# Minibinder variants against a putative archaeal adenylate kinase

The target was a putative adenylate kinase from Euryarchaeota. Its binding site was a largely helical surface, bordered by strands and loops, that mixed hydrophobic side chains with many acidic ones.

Target sequence: MMIALSGTPGTGKTSVARELQKRGVPVTYATDTVGPYRIGEDPDRDTDIIDDERWVSEFTPVNGIVEGHLTHLLPADRIIILRCHPSILKDRLKKRGYSEVKIQENIEAEILDVTLAEAFDIHDEEKLYEIDTTHMDIAECADKIEEIIRGTAQPSIGIVDWLISCGDML

Starting binder, 84 residues: YRAYPTKREFLRFLSALYRLAMYKYGGMFTEEQREEARRKFEEVYGRLAGAPESSIEAAFREALLELARVFLRLTLEAKERAAQ

A model of the two together, with the target as the first chain:
């Protein structure tokens, strides 16, 4: 069984994946697999451009968690999307040293549900699990993900309303 | 970032965002508000479909923000109505 762990950069995916790994859950980090698919760089955003269609089509299924901000595009059995309040996300991305342009794009993507919409377009909603991590520590988030792994959690989408509460940040 | 999506892929993404927004917010709208959201979607979809490939990413961002502003306004109106 392959389970995608996705979300906008800064939502805590990597930290939660490391915790799950310490608990004995198999974890693959997508950043370790995308190198052959790099097709360029966007200097305005200081980011790599990935041939995601080729990466998705050539990805060999693995058992366990696949962590990364594009993993919701994979043909996984369950898709987990971490969400984070846009103000907290902004602070985290500043601490990472992202440019203002890159920060604003990620904030807009989080407010406008872009990651979820991409998953919703290609997956049955019964495979989709949102987790709002805003007031949740790493251990609590890992506990919820383990429920999803066991199949004891209910699919859930539409659990945040950042457009309404944070639309002024657009 | 992602590979250079085609215009067709941008139109599909805009449609997916519209469907998700209607899923999340459309239940609180009046029939008139749902029709207004649909008309705005069709307007921005048509404009994106007519945009040159050389400007498709910027055109997509503009269409997306315009659609989002309508959903924000309609949702706030619906919430205000429910509070009365």

None of these binders was made or assayed, so all structures and binding effects are predictions. Each mutant was built on the parent sequence, meaning the best design up to that point, and compared with it.

## K24H + R61E

K24H + R61E produced a large predicted loss in binding. Lys24, on the binder's first helix, had formed a salt bridge with target Asp113 and a hydrogen bond to the backbone of target Val160; histidine kept only the contact with target Gly158. On the binder's third helix, Arg61 had paired with target Glu108, whereas Glu61 put two negative charges together. Either edit could have done the harm, and neither was kept.

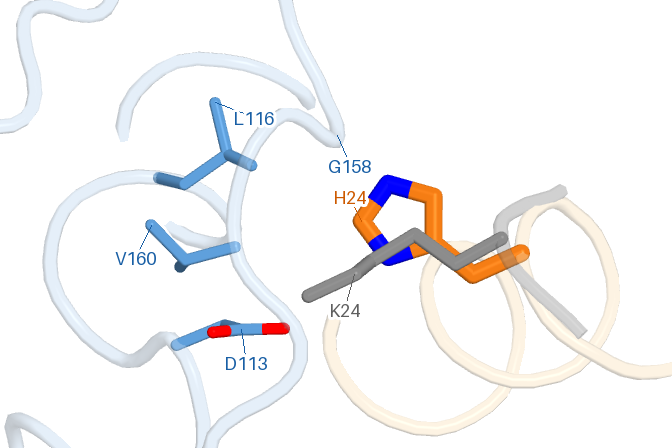
K24H beside target Asp113, Leu116, Gly158 and Val160, with the old side chain gray, the new one orange and target residues blue. Only one of the repeated predictions is pictured each time, with dashes for its possible hydrogen bonds; the text goes by what most predictions agree on, which may be fewer bonds.

## Y1F + R2E

Y1F + R2E, in the binder's N-terminal loop, was predicted to leave binding about the same. Position 2 lost its salt bridges to target Asp52 and Glu118 but gained backbone hydrogen bonds with target Asp48 and Ile50. Binder Phe1 settled against target Val34, Ile50 and Leu70, whereas Tyr1 had only grazed the surface. The rearranged loop may have traded one grip for a comparable one, and the parent sequence stayed.

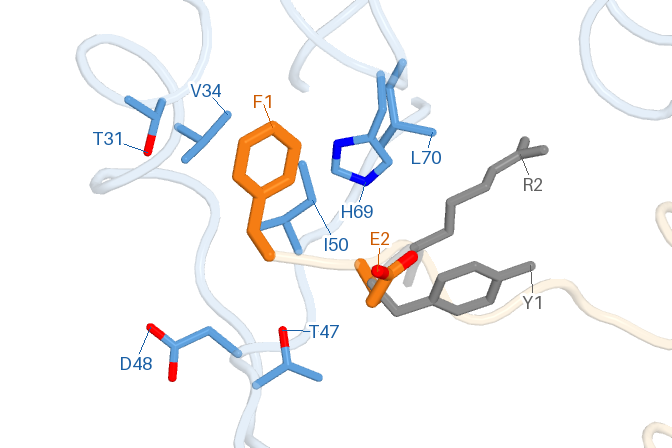
Y1F + R2E, with the old binder overlaid on the new pose, near target Val34, Asp48, Ile50, His69 and Leu70.

## A3R + A68Q

A3R + A68Q was expected to neither help nor hurt. Arg3 in the binder's loop bridged to target Asp52 and Glu118, and Gln68 on its third helix reached target Leu112. However, binder Tyr4 left target Ile49 and binder Glu57 lost its pairing with target Arg45, which may have offset the additions. Both edits were dropped.

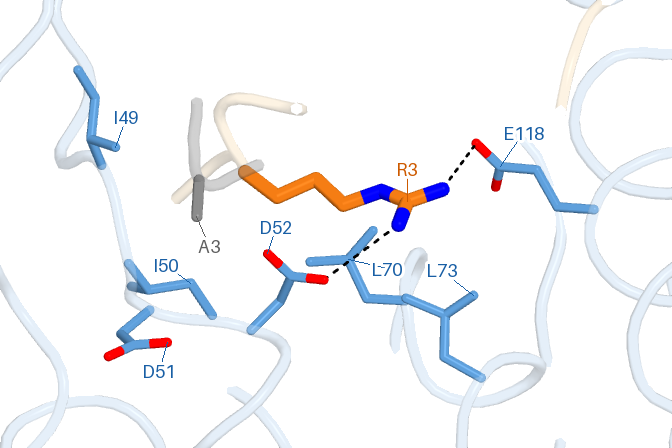
A3R among target residues including Asp52, Leu70, Leu73 and Glu118.

## E9K

E9K was predicted to boost binding. Glu9, on the binder's first helix, had sat near the similarly charged target Glu53. Lysine rested against that residue and formed a salt bridge with target Asp52, so the likely benefit was turning repulsion into attraction. Binder Tyr4 also gained hydrogen bonds from its backbone to target Ile50 and Asp52. This mutant became the parent sequence.

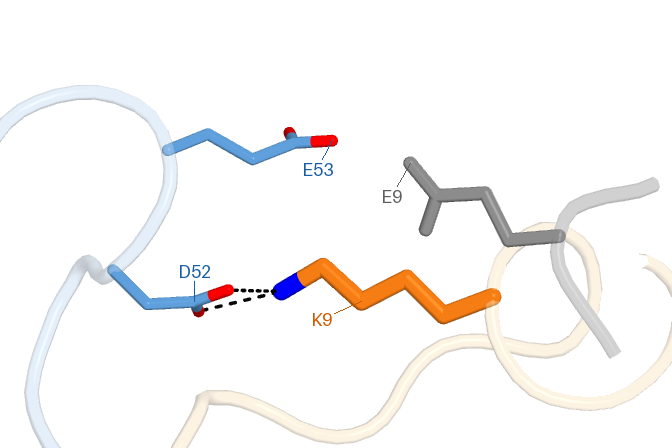
E9K next to target Asp52 and Glu53.

## K24Y + L72Y

The K24Y + L72Y mutant was predicted to bind more weakly. Binder Tyr24 touched target Leu116 and Ile157 and hydrogen-bonded to the backbone of target Gly158, but lacked lysine's links to target Asp113 and Val160. On the binder's third helix, Tyr72 kept leucine's contacts with target Leu163 and Ile164 and added Gly167 and Asp168. The missing salt bridge, shared with K24H, was the likeliest cause, though neither mutant isolated it. The pair was discarded.

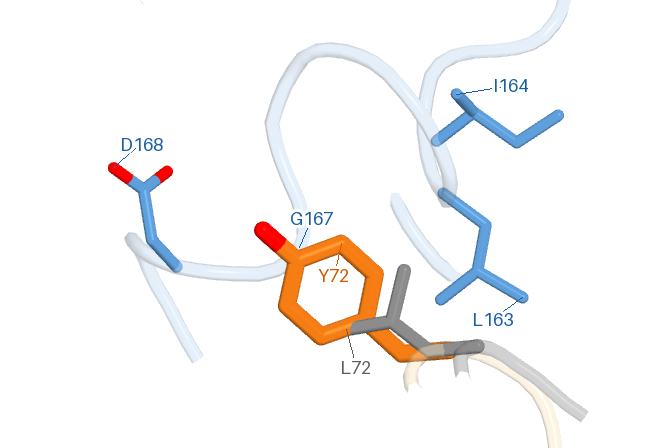
L72Y with target Leu163, Ile164, Gly167 and Asp168.

## R8V + Y23K

R8V + Y23K, both on the binder's first helix, was predicted to be tolerated without benefit. Position 8 had no lasting target contact before or after. Binder Lys23 gave up tyrosine's contact with target Phe120, stayed against Ile157 and formed a salt bridge with Glu125, apparently an even exchange. The parent sequence was retained.

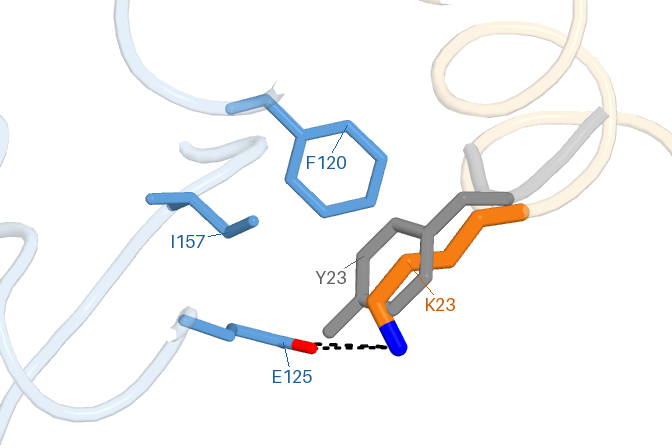
Y23K near target Phe120, Glu125 and Ile157.

## Y1V + R2D

Y1V + R2D made little predicted difference. Binder Val1 covered less of the target than tyrosine had, while Asp2 lost both arginine's salt bridge to target Asp42 and its unfavorable proximity to target Arg45. Backbone hydrogen bonds to target Asp48 and Ile50 survived, suggesting that this loop relied more on its main chain than on its side chains. Neither edit was adopted.

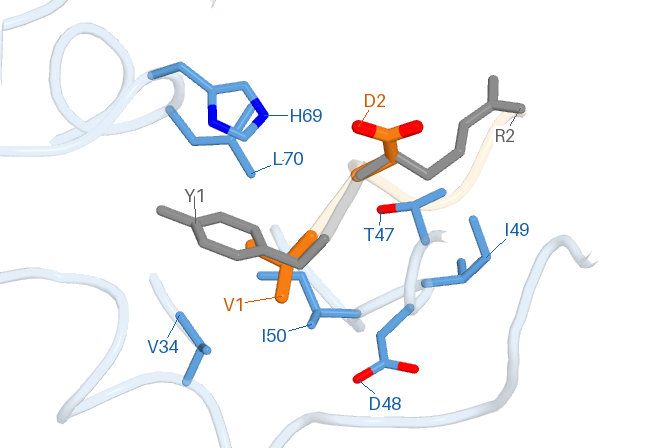
Y1V + R2D alongside target residues including Val34, Thr47, Asp48, Ile50 and His69.

## R2K + A68M

Predicted binding held steady with R2K + A68M. Binder Lys2 preserved the salt bridge to target Asp42 and the backbone pairing. Binder Met68 lay against target Leu163 and Leu112, which alanine had scarcely reached, but contacts slipped elsewhere, including the bridge from binder Glu57 to target Arg45. The parent sequence did not change.

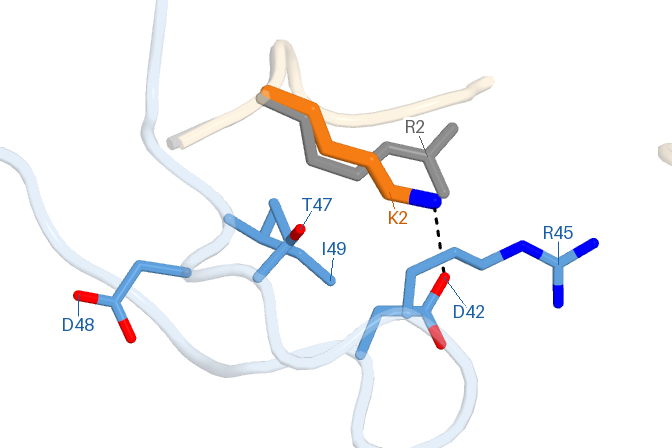
R2K with target Asp42, Arg45, Thr47, Asp48 and Ile49.

## F13Y + F71V

F13Y + F71V was predicted to be neutral. On the binder's first helix, Phe13 had contacted target Val114, Ala117 and Glu118, and the more polar tyrosine kept only Glu118. Val71 on the binder's third helix met target Leu163 more fully than phenylalanine had, perhaps compensating. These edits were left behind.

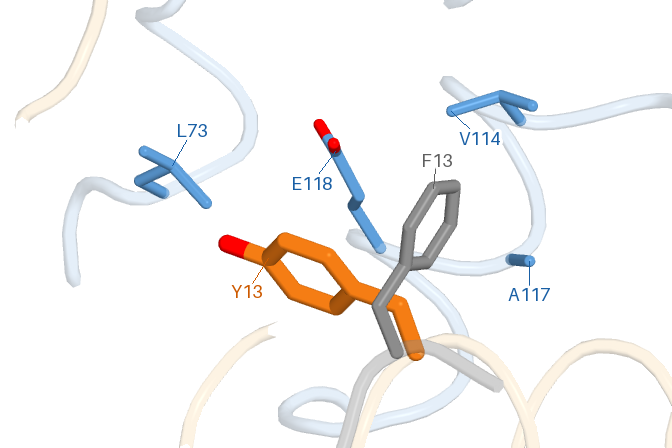
F13Y beside target Leu73, Val114, Ala117 and Glu118.

## L64A + L72R

L64A + L72R, both on the binder's third helix, gave a predicted gain. Ala64 largely withdrew from target Leu112, while Arg72 hydrogen-bonded to the backbone of target Leu163 and Ile164 and lay along Leu163 and Gly167. Arginine offers a greasy stem as well as hydrogen-bond donors that leucine lacks. That may explain the result, although neither edit was tried alone. Both entered the parent sequence.

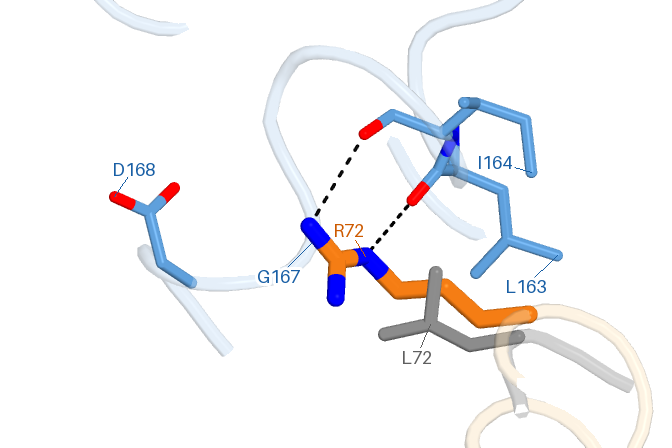
L72R against target Leu163, Ile164, Gly167 and Asp168.

## F13L + L20V

With F13L + L20V, the binder was predicted to bind more tightly. Both first-helix side chains shrank yet kept their partners: target Val114 and Glu118 for Leu13, and target Asp113, Leu116, Ala117 and Phe120 for Val20. Binder Arg12 and Tyr23 even lost some packing, so the contacts did not explain the gain. Smaller residues may have let the helices sit together more comfortably. The pair was carried forward.

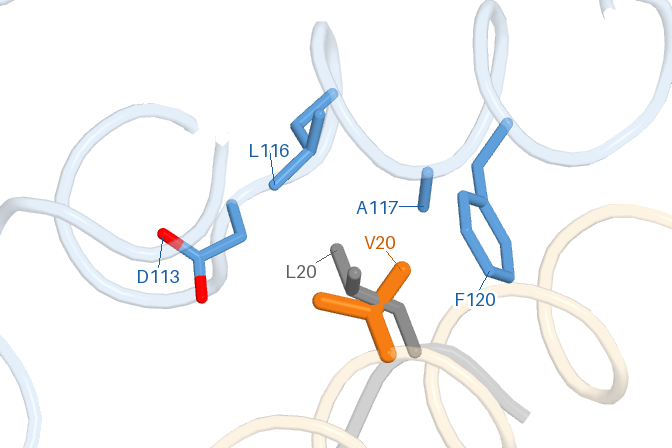
L20V facing target Asp113, Leu116, Ala117 and Phe120.

## R19A + L65M

R19A + L65M brought no appreciable predicted change. On the binder's first helix, Ala19 lost arginine's salt bridge to target Asp121 and touched Phe120 instead. That bridge may have been dispensable because binder Arg12 also paired with target Asp121. Met65, on the binder's third helix, matched leucine's contacts with target Glu108 and Leu170. The parent sequence stood.

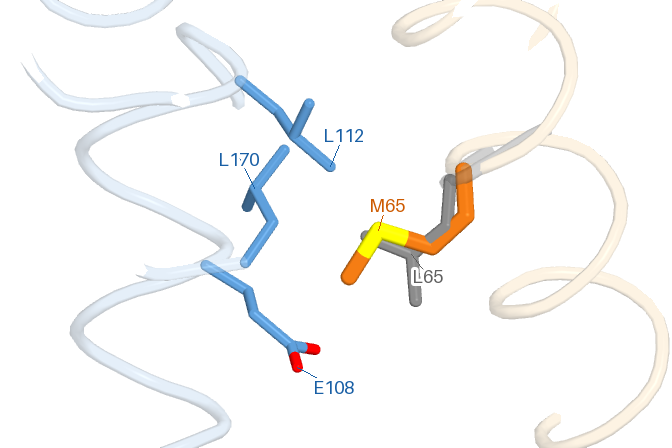
L65M near target Glu108, Leu112 and Leu170.

## Y23R + A64L

The Y23R + A64L mutant was expected to bind about as well as the parent sequence. Binder Arg23 stayed on target Ile157, adding contact with Phe120 and a salt bridge to Glu125. Binder Leu64 regained target Leu112, while binder Val20 and Leu65 each shed some packing. Restoring leucine at no evident cost hinted that L72R had mattered more than L64A, though Y23R clouded the comparison. Neither new edit was kept.

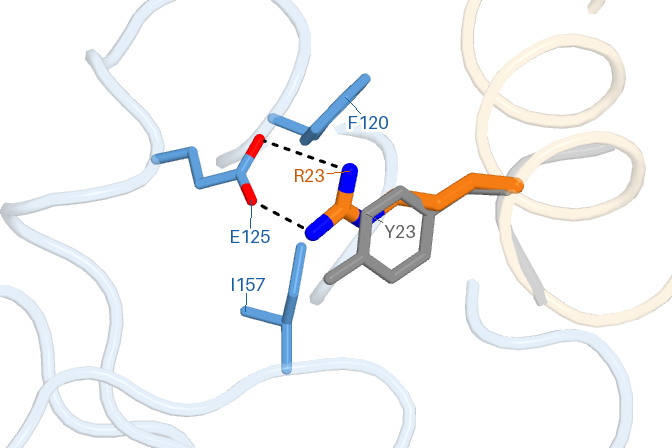
Y23R with target Phe120, Glu125 and Ile157.

## E57D + R72Q

E57D + R72Q, on the binder's third helix, was predicted to be tolerated but no better. The shorter Asp57 lost the salt bridge to target Arg45. Gln72 let go of target Ile164 and Gly167 but still touched Leu163 and hydrogen-bonded to its backbone, which may have been enough. The parent sequence remained in place.

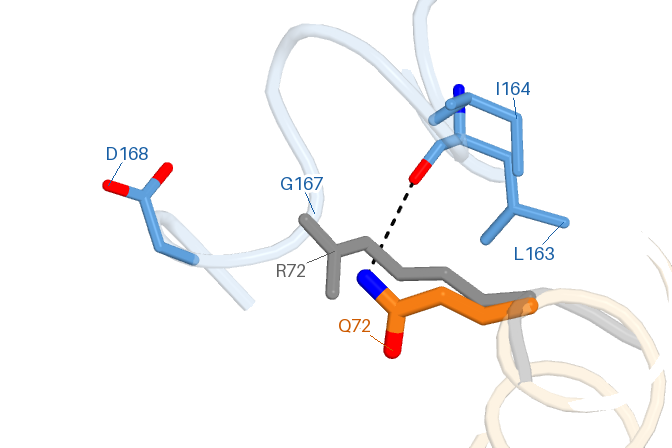
R72Q beside target Leu163, Ile164, Gly167 and Asp168.

## R69P

R69P had essentially no predicted effect on binding. Arg69, on the binder's third helix, had only brushed target Leu170, and proline made no persistent contact, so there was probably little to lose. Binder Tyr25 did slip off target Leu163, and proline generally destabilizes helices. The edit was not retained.

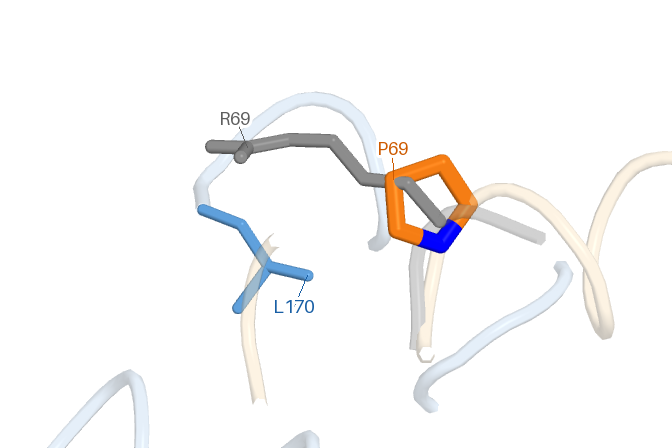
R69P near target Leu170.

## E9K + F13L + L20V + L64A + L72R

The best design overall carried these edits and showed a large predicted gain over the starting binder.

Final sequence: YRAYPTKRKFLRLLSALYRVAMYKYGGMFTEEQREEARRKFEEVYGRLAGAPESSIEAAFREAALELARVFRRLTLEAKERAAQ

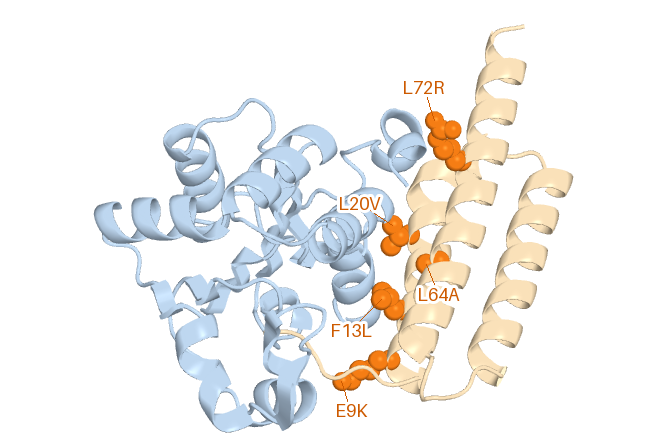
The whole final complex, with the target pale blue, the binder pale orange and side chains that differ from the start as orange spheres.

## What this target wants from a binder

The predictions favored positive charges facing the target's acids. The clearest case was binder Lys9 beside target Asp52 and Glu53, followed by binder Lys24 at target Asp113 and binder Arg61 at target Glu108.

In the middle of the interface, they favored compact hydrophobic side chains, with binder Leu13, Ala16, Leu17 and Val20 against the target helix bearing Val114, Ala117 and Phe120. Binder position 72 appeared to suit arginine or glutamine, both able to hydrogen-bond to the backbone of target Leu163. The binder's N-terminal loop paired with the target strand at Asp48 and Ile50 and accepted varied side chains.

The models argued against glutamate at binder position 9 and, less certainly because the edits came in pairs, against glutamate at 61 or replacing Lys24. Mutants that added a salt bridge at binder position 23 or bulk at 68 offered no predicted advantage.